# Substitutions in an antibody Fv against an XRE family transcriptional regulator

The target, a bacterial XRE family transcriptional regulator or one domain of it: MRDTDVLYGEDAQALRKKAGLTQTQLAERWGLTRQQIGRYEKTGQTVPPKEADAYRGLVLTVQRNAT

The starting antibody Fv: VH: EVQLVESGGGLVQPGGSLRLSCAASGFTFSKYNMNWVRQAPGKGLEWVGEIETFLGSDTTHYAESVKGRFTISRDDSKNSLYLQMNSLKTEDTAVYYCARLLILYFPGMTPEDRDAPWGQGTTVTVSS VL: DIVMTQTPLSLSVTPGQPASISCKSSQSLVDDDGDDFLNWVLQKPGQSPQRLIYEASKRDSGVPDRFSGSGSGTDFTLKISRVEAEDVGVYYCMQDLDFPTFGQGTKLEIK

Folding the sequences together gives this model.
């Protein structure tokens, strides 16, 4: 199945920051290097569809856990 | 004891191929991105490429100087990293190291998880 | 690619005296979290490289406290407060903000 929703790196960064996470904290959560998070968040670059969905889910997950 | 042991180096003619191996022990190999770094005789260190973990989708990245000619792969069941080198050139002559260069972040991480071990290297000579 | 430039390329030091190595990057190595992604790596004669410093100033386990890293952004320094015989080798700075790149190396010798 193809996902045509496009998330750009600057939008991914904004979503992570909205969730209150540093790049290091997100790397910890996803089992990735901080450098890989940095690559996803590069201005003008597109985020692969599965990772884009994961970024969008951060805000929902953080809101539920904070309550 | 963490160990990385490279093998498979040797003498090869230009245009030839060679496959290097790196055997890992003493750590959970599948958790970490792995890198190849080379050093030409009398020269400095040059990053060759990396392969990501399963969580990073086993994606590979290469220095421009080797792109299209070298392929990195891993076999987590054998704790092994590989470098397939094709269309070899004399400028590929170097000692090749496997290494854990980048910090992988995860919950419960210890100072030892920040370690950056290097193997002892294997020598590749490309000469007519 | 992020270009890393080291000075000097060679350094000859009397035992017990300090040494200082400079590394400059072609772009800032500060990430979004404010951390500097600069490493110092030593290759002793006949040995594989080993990392000494990560994040510009943090010593790896087992690294003597006579080694210190400082700097931020594009300008970084490695200092050895009192050089010892076992410190001989080639020192590289390496950035890992993105795909790694190395400086040219600085050869440290005892005179």
């Amino acid at each position: 199945m193809r996902d045509t929703d496009v998330l750009y790196g600057e939008d991914a960064q904004a979503l992570r920051k909205k969730a209150g996470l540093t790049q290091t904290q997100l790397a910890e959560r996803w089992g990735l290097t901080r450098q890989q998070i940095g690559r996803y968040e590069k201005t003008g670059q597109t985020v692969p569809p599965k990772e884009a969905d994961a970024y969008r889910g951060l805000v929902l997950t953080v809101q539920r856990n904070a309550t | 004891e963490v160990q990385l042991v490279e093998s498979g180096g040797g003498l090869v003619q230009p245009g030839g191929s060679l496959r290097l191996s790196c055997a890992a022990s003493g750590f959970t190999f599948s958790k970490y991105n792995m890198n190849w770094v080379r050093q030409a005789p009398g020269k400095g260190l040059e990053w060759v490429g990396e392969i990501e973990t399963f969580l990073g989708s086993d994606t590979t990245h290469y220095a421009e100087s080797v792109k299209g000619r070298f392929t990195i792969s891993r076999d987590d069941s054998k704790n092994s990293l590989y470098l397939q080198m094709n269309s070899l050139k004399t400028e590929d002559t170097a000692v090749y190291y496997c290494a854990r260069l980048l910090i992988l972040y995860f919950p419960g991480m210890t100072p030892e998880d920040r370690d950056a071990p290097w193997g002892q290297g294997t020598t590749v000579t490309v000469s007519s | 690619d992020i270009v890393m430039t080291q000075t000097p390329l060679s350094l000859s030091v009397t035992p017990g005296q300090p040494a200082s190595i400079s590394c400059k990057s072609s772009q800032s190595l500060v990430d979004d979290d404010g951390d500097d992604f600069l490493n110092w790596v030593l290759q002793k004669p006949g040995q594989s490289p080993q990392r000494l410093i990560y994040e510009a100033s943090k010593r790896d386990s087992g690294v003597p406290d006579r080694f210190s890293g400082s700097g931020s952004g594009t300008d970084f320094t490695l200092k050895i407060s009192r050089v010892e015989a076992e410190d001989v080798g080639v020192y590289y700075c390496m950035q890992d903000l993105d795909f790694p790149t190395f400086g040219q190396g600085t050869k440290l010798e005892i005179k």

The site was largely helical, with loop residues such as T22 and G31 to T33 in between. Target R39 formed salt bridges with heavy-chain E50 and E52 and light-chain D98. CDR-L1 faced target R16, K17, T22 to T24 and R34, while CDR-H3 laid nonpolar side chains around target L32.

Binder residues are labelled heavy-chain or light-chain and numbered sequentially along each chain, not by an antibody scheme. All structures and effects on binding were computed, not measured. Each step was made from, and compared with, the best design so far, called the reference.

## Step 1: heavy-chain E52L and light-chain D96S

Heavy-chain E52 had formed a salt bridge with target R39, and light-chain D96 had hydrogen-bonded to target Q35. For the E52L/D96S variant, predicted affinity fell relative to the reference, and the starting design was kept.

No reliable pose emerged. Leucine cannot pair with arginine and serine has less reach than aspartate, so either substitution could have been responsible.

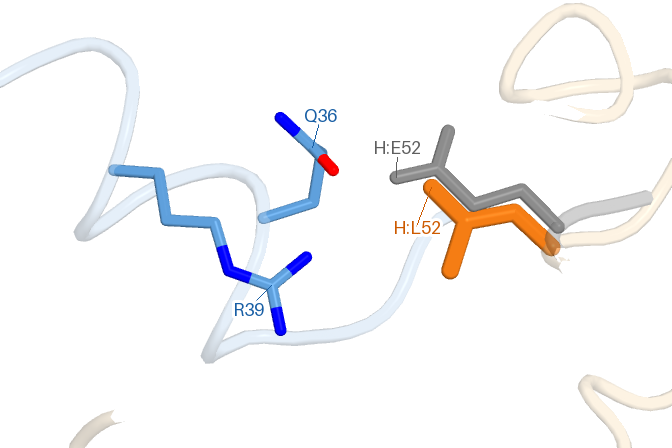
Heavy-chain E52L overlaid on the earlier pose near target Q36 and R39, with the old side chain gray, the new one orange and target residues blue. Throughout, dashed lines are the polar contacts of just the one model drawn; the discussion ignores those that don't recur across predictions.

## Step 2: heavy-chain Y105L

Heavy-chain Y105 had rested against target T24, A27, E28 and R34, with a backbone hydrogen bond to L32. With Y105L swapped in, the binder was predicted to bind much like the reference, which stayed in place.

Leucine touched only target R34, and light-chain D35 gained packing against that arginine. The aromatic ring seemed dispensable when a sizeable nonpolar side chain replaced it.

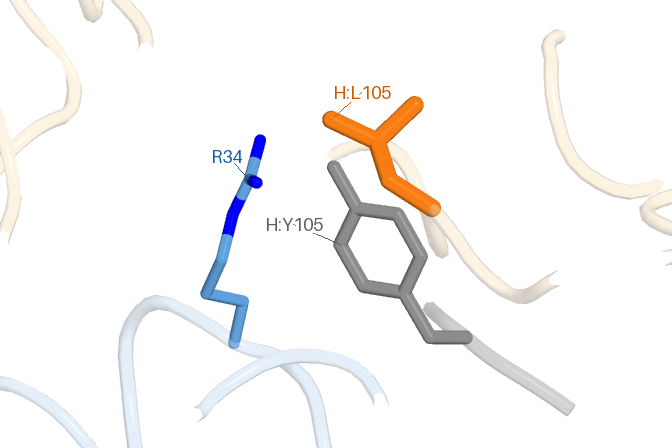
Heavy-chain Y105L beside target R34, with the old binder overlaid on the new pose.

## Step 3: light-chain D96H

Light-chain D96 had held target Q35 through both backbone and side chain. The predicted consequence of D96H was weakened binding, and it was dropped.

The variant could not be placed with confidence. Together with step 1, this suggested that aspartate's size and hydrogen-bond acceptors suited the glutamine amide.

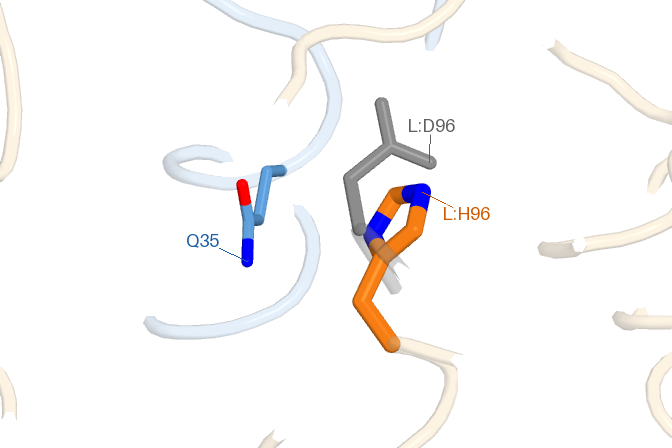
Light-chain D96H beside target Q35.

## Step 4: light-chain F37M

Light-chain F37 had lain against target R34. For the F37M variant, computed affinity rose, and it became the reference.

Methionine kept that contact. New packing appeared between heavy-chain L104 and target T33, heavy-chain P107 and target E28, and light-chain D35 and target R34. A flexible side chain may have accommodated the arginine better than a rigid ring, letting nearby loops settle closer.

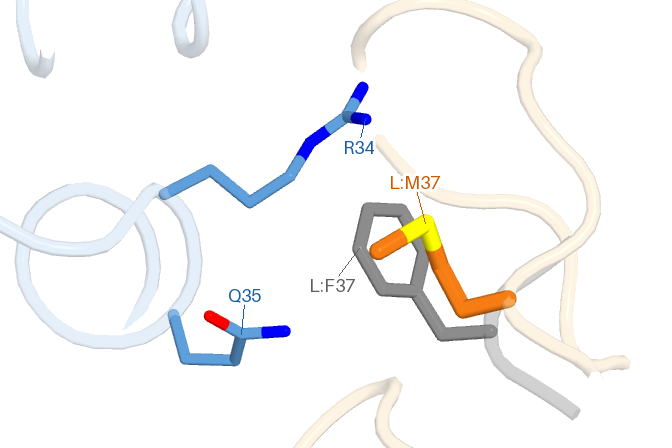
Light-chain F37M with target R34 and Q35.

## Step 5: heavy-chain Y105S and P107R

Heavy-chain Y105 had covered target T24, A27, E28 and R34, and heavy-chain P107 had also met E28. With Y105S and P107R swapped in, the Fv ended up a weaker predicted binder, and neither was kept.

The pose was uncertain. Serine may have offered too little surface where leucine had sufficed, or removing proline may have loosened CDR-H3.

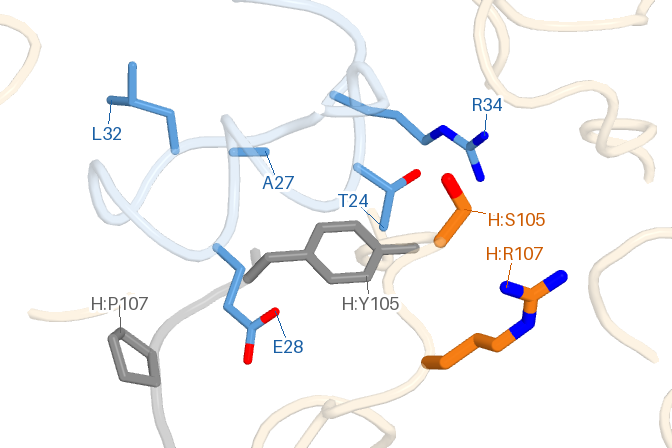
Heavy-chain Y105S and P107R overlaid on the earlier pose, with target T24, A27, E28, L32 and R34.

## Step 6: light-chain D33H and D35Y

Light-chain D33 had nestled against target T22 and Q23 and hydrogen-bonded to Q23 and T24. Both it and light-chain D35 had formed salt bridges with target R34. The modelled consequence of D33H with D35Y was greatly weakened binding, so the reference stood.

No dependable structure resulted. Replacing small carboxylates with rings probably cost hydrogen bonds and charge pairing, although each substitution's share was unknown.

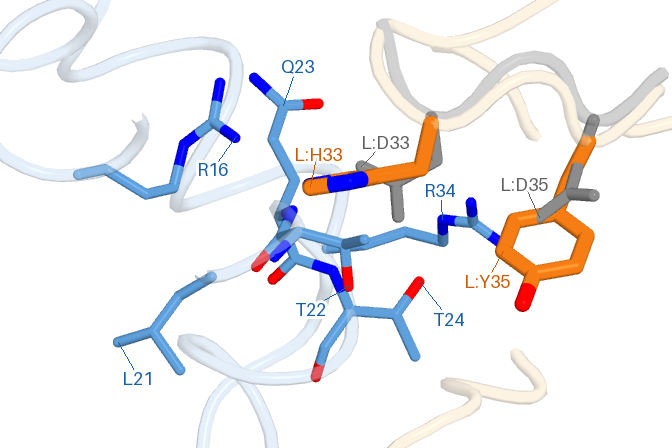
Light-chain D33H and D35Y overlaid on the earlier pose, near target T22, Q23, T24 and R34.

## Step 7: heavy-chain L104Y

Heavy-chain L104 had lain along target G31, L32 and T33. For the L104Y variant, predicted affinity stayed about level, and leucine was retained.

Tyrosine touched only target T33, and heavy-chain Y105 lost its backbone bond to target L32. Meanwhile, heavy-chain L55 gained a backbone hydrogen bond to target K50, and heavy-chain S57 reached target P48 and E51. Gains in CDR-H2 may have offset losses in CDR-H3.

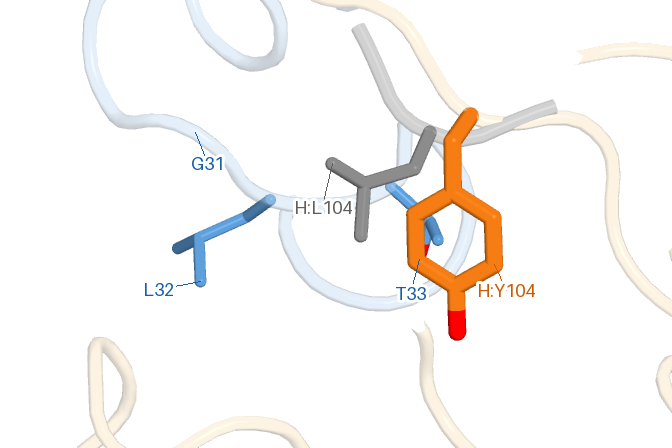
Heavy-chain L104Y with target G31, L32 and T33.

## Step 8: heavy-chain I103L

Heavy-chain I103 had only grazed target T33. Swapping in I103L gave a weaker binder in the prediction, and it was discarded.

The model settled on no clear pose, and so slight a contact did not explain the loss. Isoleucine's branching near the backbone may have supported the loop's shape.

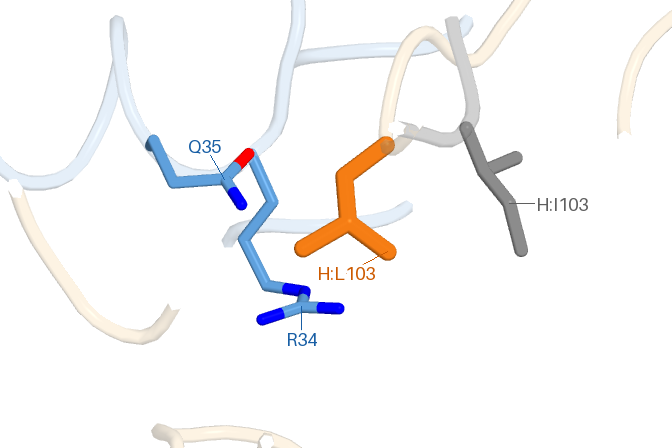
Heavy-chain I103L with target R34 and Q35.

## Step 9: heavy-chain L55G and light-chain D98E

Heavy-chain L55 had touched target G31, and light-chain D98 had formed a salt bridge with target R39. The expected consequence of L55G with D98E was weakened binding, leaving the reference unchanged.

New contacts could not be assigned reliably. Glycine removes a nonpolar side chain and frees the backbone, while glutamate moves the charge outward. Either might have disturbed the fit.

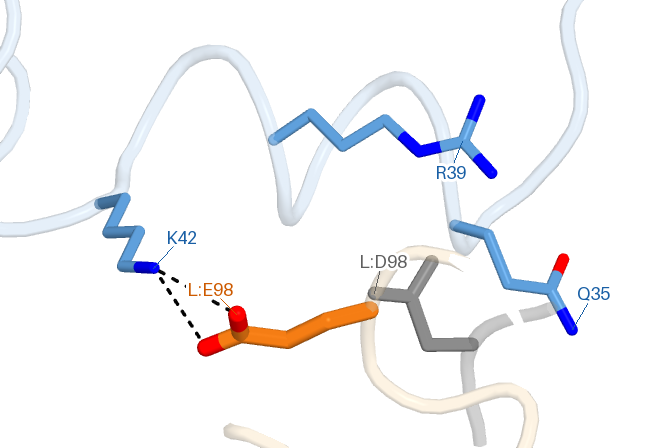
Light-chain D98E with target Q35, R39 and K42.

## Step 10: heavy-chain Y105E and light-chain D98Y

Heavy-chain Y105 had sat on the patch containing target E28, and light-chain D98 had paired with target R39. For the Y105E/D98Y variant, computed affinity fell, and both were set aside.

The binding geometry was unresolved. The new glutamate may have been repelled by target E28, and the new tyrosine could not supply a salt bridge. The pairing left these possibilities unseparated.

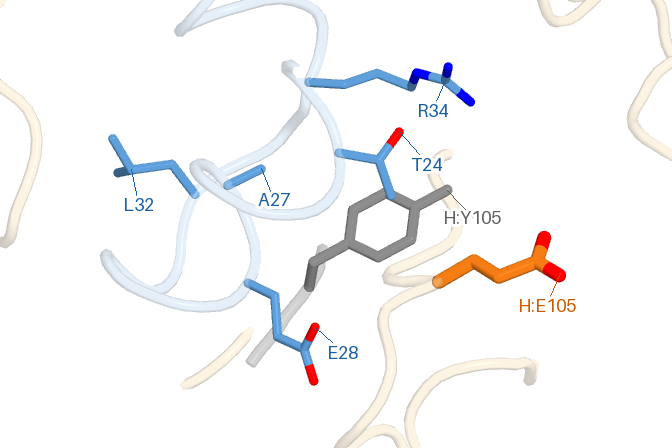
Heavy-chain Y105E overlaid on the earlier pose, with target T24, A27, E28, L32 and R34.

## Step 11: heavy-chain L104F and light-chain L97I

Heavy-chain L104 had contacted target G31 to T33, while light-chain L97 had only brushed target Q35 in the reference. With L104F and L97I swapped in, predicted binding ended up about the same, and neither was carried forward.

Phenylalanine met target L32 and T33, and isoleucine remained marginal. Heavy-chain L102 gained contact with target T33, but heavy-chain Y105 lost target A27 and its backbone bond to L32. As in step 7, a ring seemed tolerated at some cost to its neighbour.

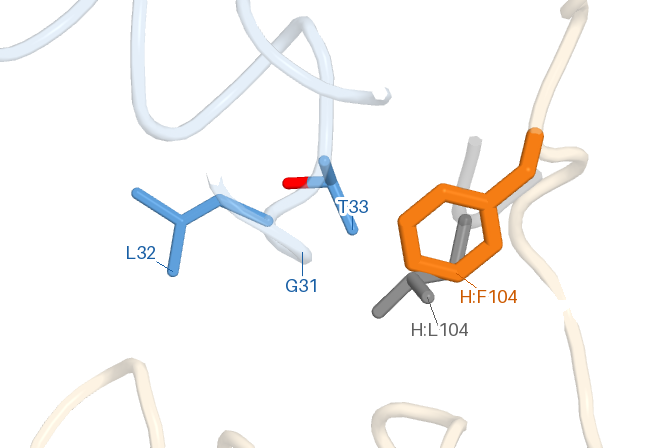
Heavy-chain L104F with target G31, L32 and T33, the old binder overlaid on the new pose.

## Step 12: heavy-chain G108K

Heavy-chain G108 had made only glancing contact with target E28. The predicted consequence of G108K was weakened binding, so glycine stayed.

No trustworthy pose showed whether lysine reached that glutamate. The loop may have needed a backbone conformation that glycine adopts more easily.

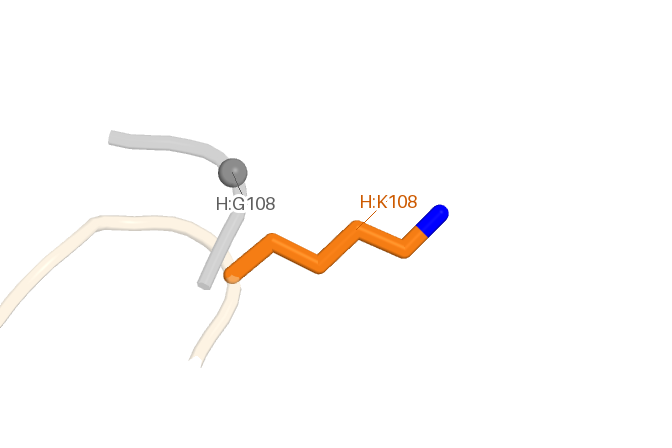
Heavy-chain G108K, with no target residue near enough to be drawn.

## Step 13: light-chain D33G

Light-chain D33 had hydrogen-bonded to the backbone of target Q23 and T24 and to the T24 side chain, besides pairing with R34. For the D33G variant, modelled affinity fell, and the reference held.

Its placement was doubtful, but this lone substitution implicated the aspartate. A short carboxylate is well suited to accepting hydrogen bonds from backbone amides, a role that probably neither glycine nor the histidine of step 6 could fill.

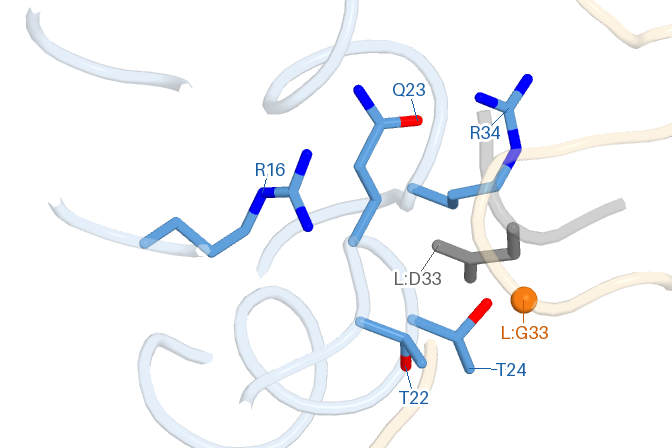
Light-chain D33G with target R16, T22, Q23, T24 and R34.

## Step 14: heavy-chain S57R and light-chain D32Q

Heavy-chain S57 had lacked a consistent target contact. Light-chain D32 had contacted target Q13 and Q23 and formed salt bridges with R16 and K17, but lay near the like-charged E41. With S57R and D32Q swapped in, the Fv ended up a far stronger predicted binder and became the reference.

Arginine lay against target P48 and formed a salt bridge with E51. Glutamine kept target Q13 and Q23, losing both the salt bridges and the like-charge contact. Heavy-chain N33 gained a hydrogen bond to target Q36, and heavy-chain F54 met target W30 and L32, while heavy-chain L55 and L104 released target G31 and T33, respectively. The new CDR-H2 anchor plausibly helped, but neither substitution was tested alone.

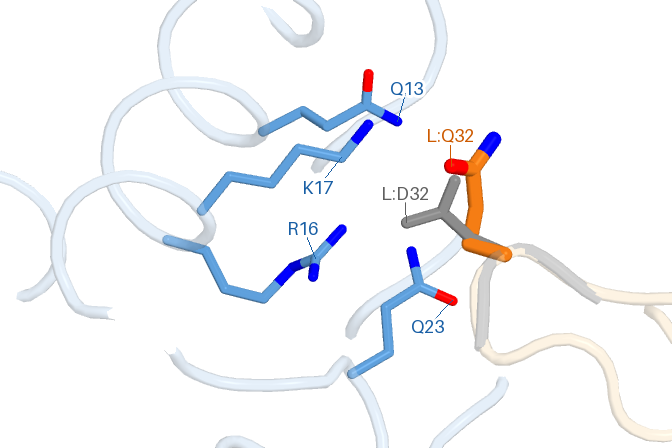
Light-chain D32Q with target Q13, R16, K17 and Q23.

## Step 15: light-chain D35E and E55W

Light-chain D35 and E55 had both formed salt bridges with target R34. The computed consequence of D35E with E55W was greatly weakened binding, and the pair was rejected.

Neither new residue held a steady contact. Added packing of heavy-chain L102 on target T33 and light-chain D31 on target R34 did not compensate. Lost charge pairing around the arginine, or tryptophan's bulk, was a likely cause.

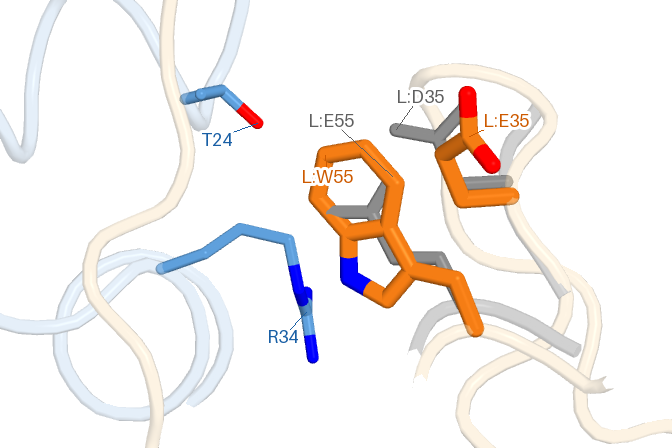
Light-chain D35E and E55W with target T24 and R34.

## Step 16: light-chain D31S and Q32E

Light-chain D31 had formed a salt bridge with target R34, and light-chain Q32 had contacted target Q13 and Q23. For the D31S/Q32E variant, predicted affinity rose, making it the reference.

Serine rested against target R34. Glutamate hydrogen-bonded to target Q13 and Q23 and restored the salt bridges with R16 and K17, though it too lay near E41. Light-chain L97 gained a backbone hydrogen bond to target R34, and light-chain D98 gained packing against target R39. Light-chain D33 and D35 lost their salt bridges to target R34, and D35 its packing too. The loop's charge may have been better placed facing target R16 and K17, but the two contributions were not isolated.

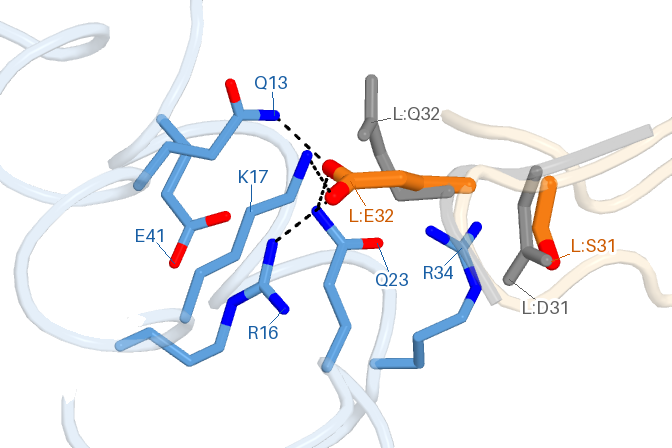
Light-chain D31S and Q32E with target Q13, R16, K17, Q23, R34 and E41.

## The resulting design

The best design overall came from step 16: VH: EVQLVESGGGLVQPGGSLRLSCAASGFTFSKYNMNWVRQAPGKGLEWVGEIETFLGRDTTHYAESVKGRFTISRDDSKNSLYLQMNSLKTEDTAVYYCARLLILYFPGMTPEDRDAPWGQGTTVTVSS VL: DIVMTQTPLSLSVTPGQPASISCKSSQSLVSEDGDDMLNWVLQKPGQSPQRLIYEASKRDSGVPDRFSGSGSGTDFTLKISRVEAEDVGVYYCMQDLDFPTFGQGTKLEIK

It carried heavy-chain S57R and light-chain D31S, D32E and F37M, and was predicted to bind far better than the start, with a confidently modelled interface.

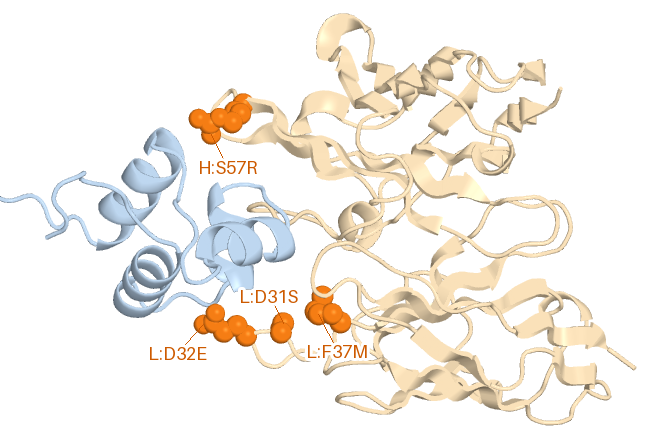
The whole final complex, with the target pale blue, the binder pale orange and side chains that differ from the start as orange spheres.

## What this target wanted from a binder

The predictions favored acidic side chains at specific places: heavy-chain E50 and E52 and light-chain D98 around target R39, light-chain E32 at target R16 and K17, light-chain D33 at target Q23 and T24, and light-chain D96 at target Q35. Beside target R34, they preferred methionine to phenylalanine at light-chain 37 and accepted serine at light-chain 31, so not every salt bridge to that arginine was needed.

On the heavy-chain side, the favored design set R57 against target E51 and F54 against target W30 and L32. Heavy-chain 104 and 105 accepted either leucine or an aromatic side chain.

The predictions argued against replacing light-chain D33 or D96, or heavy-chain I103 or G108 despite their slight contacts. On the less direct evidence of paired substitutions, they also disfavored a small or acidic residue at heavy-chain 105, altering the acids around target R39, and replacing light-chain D35 and E55.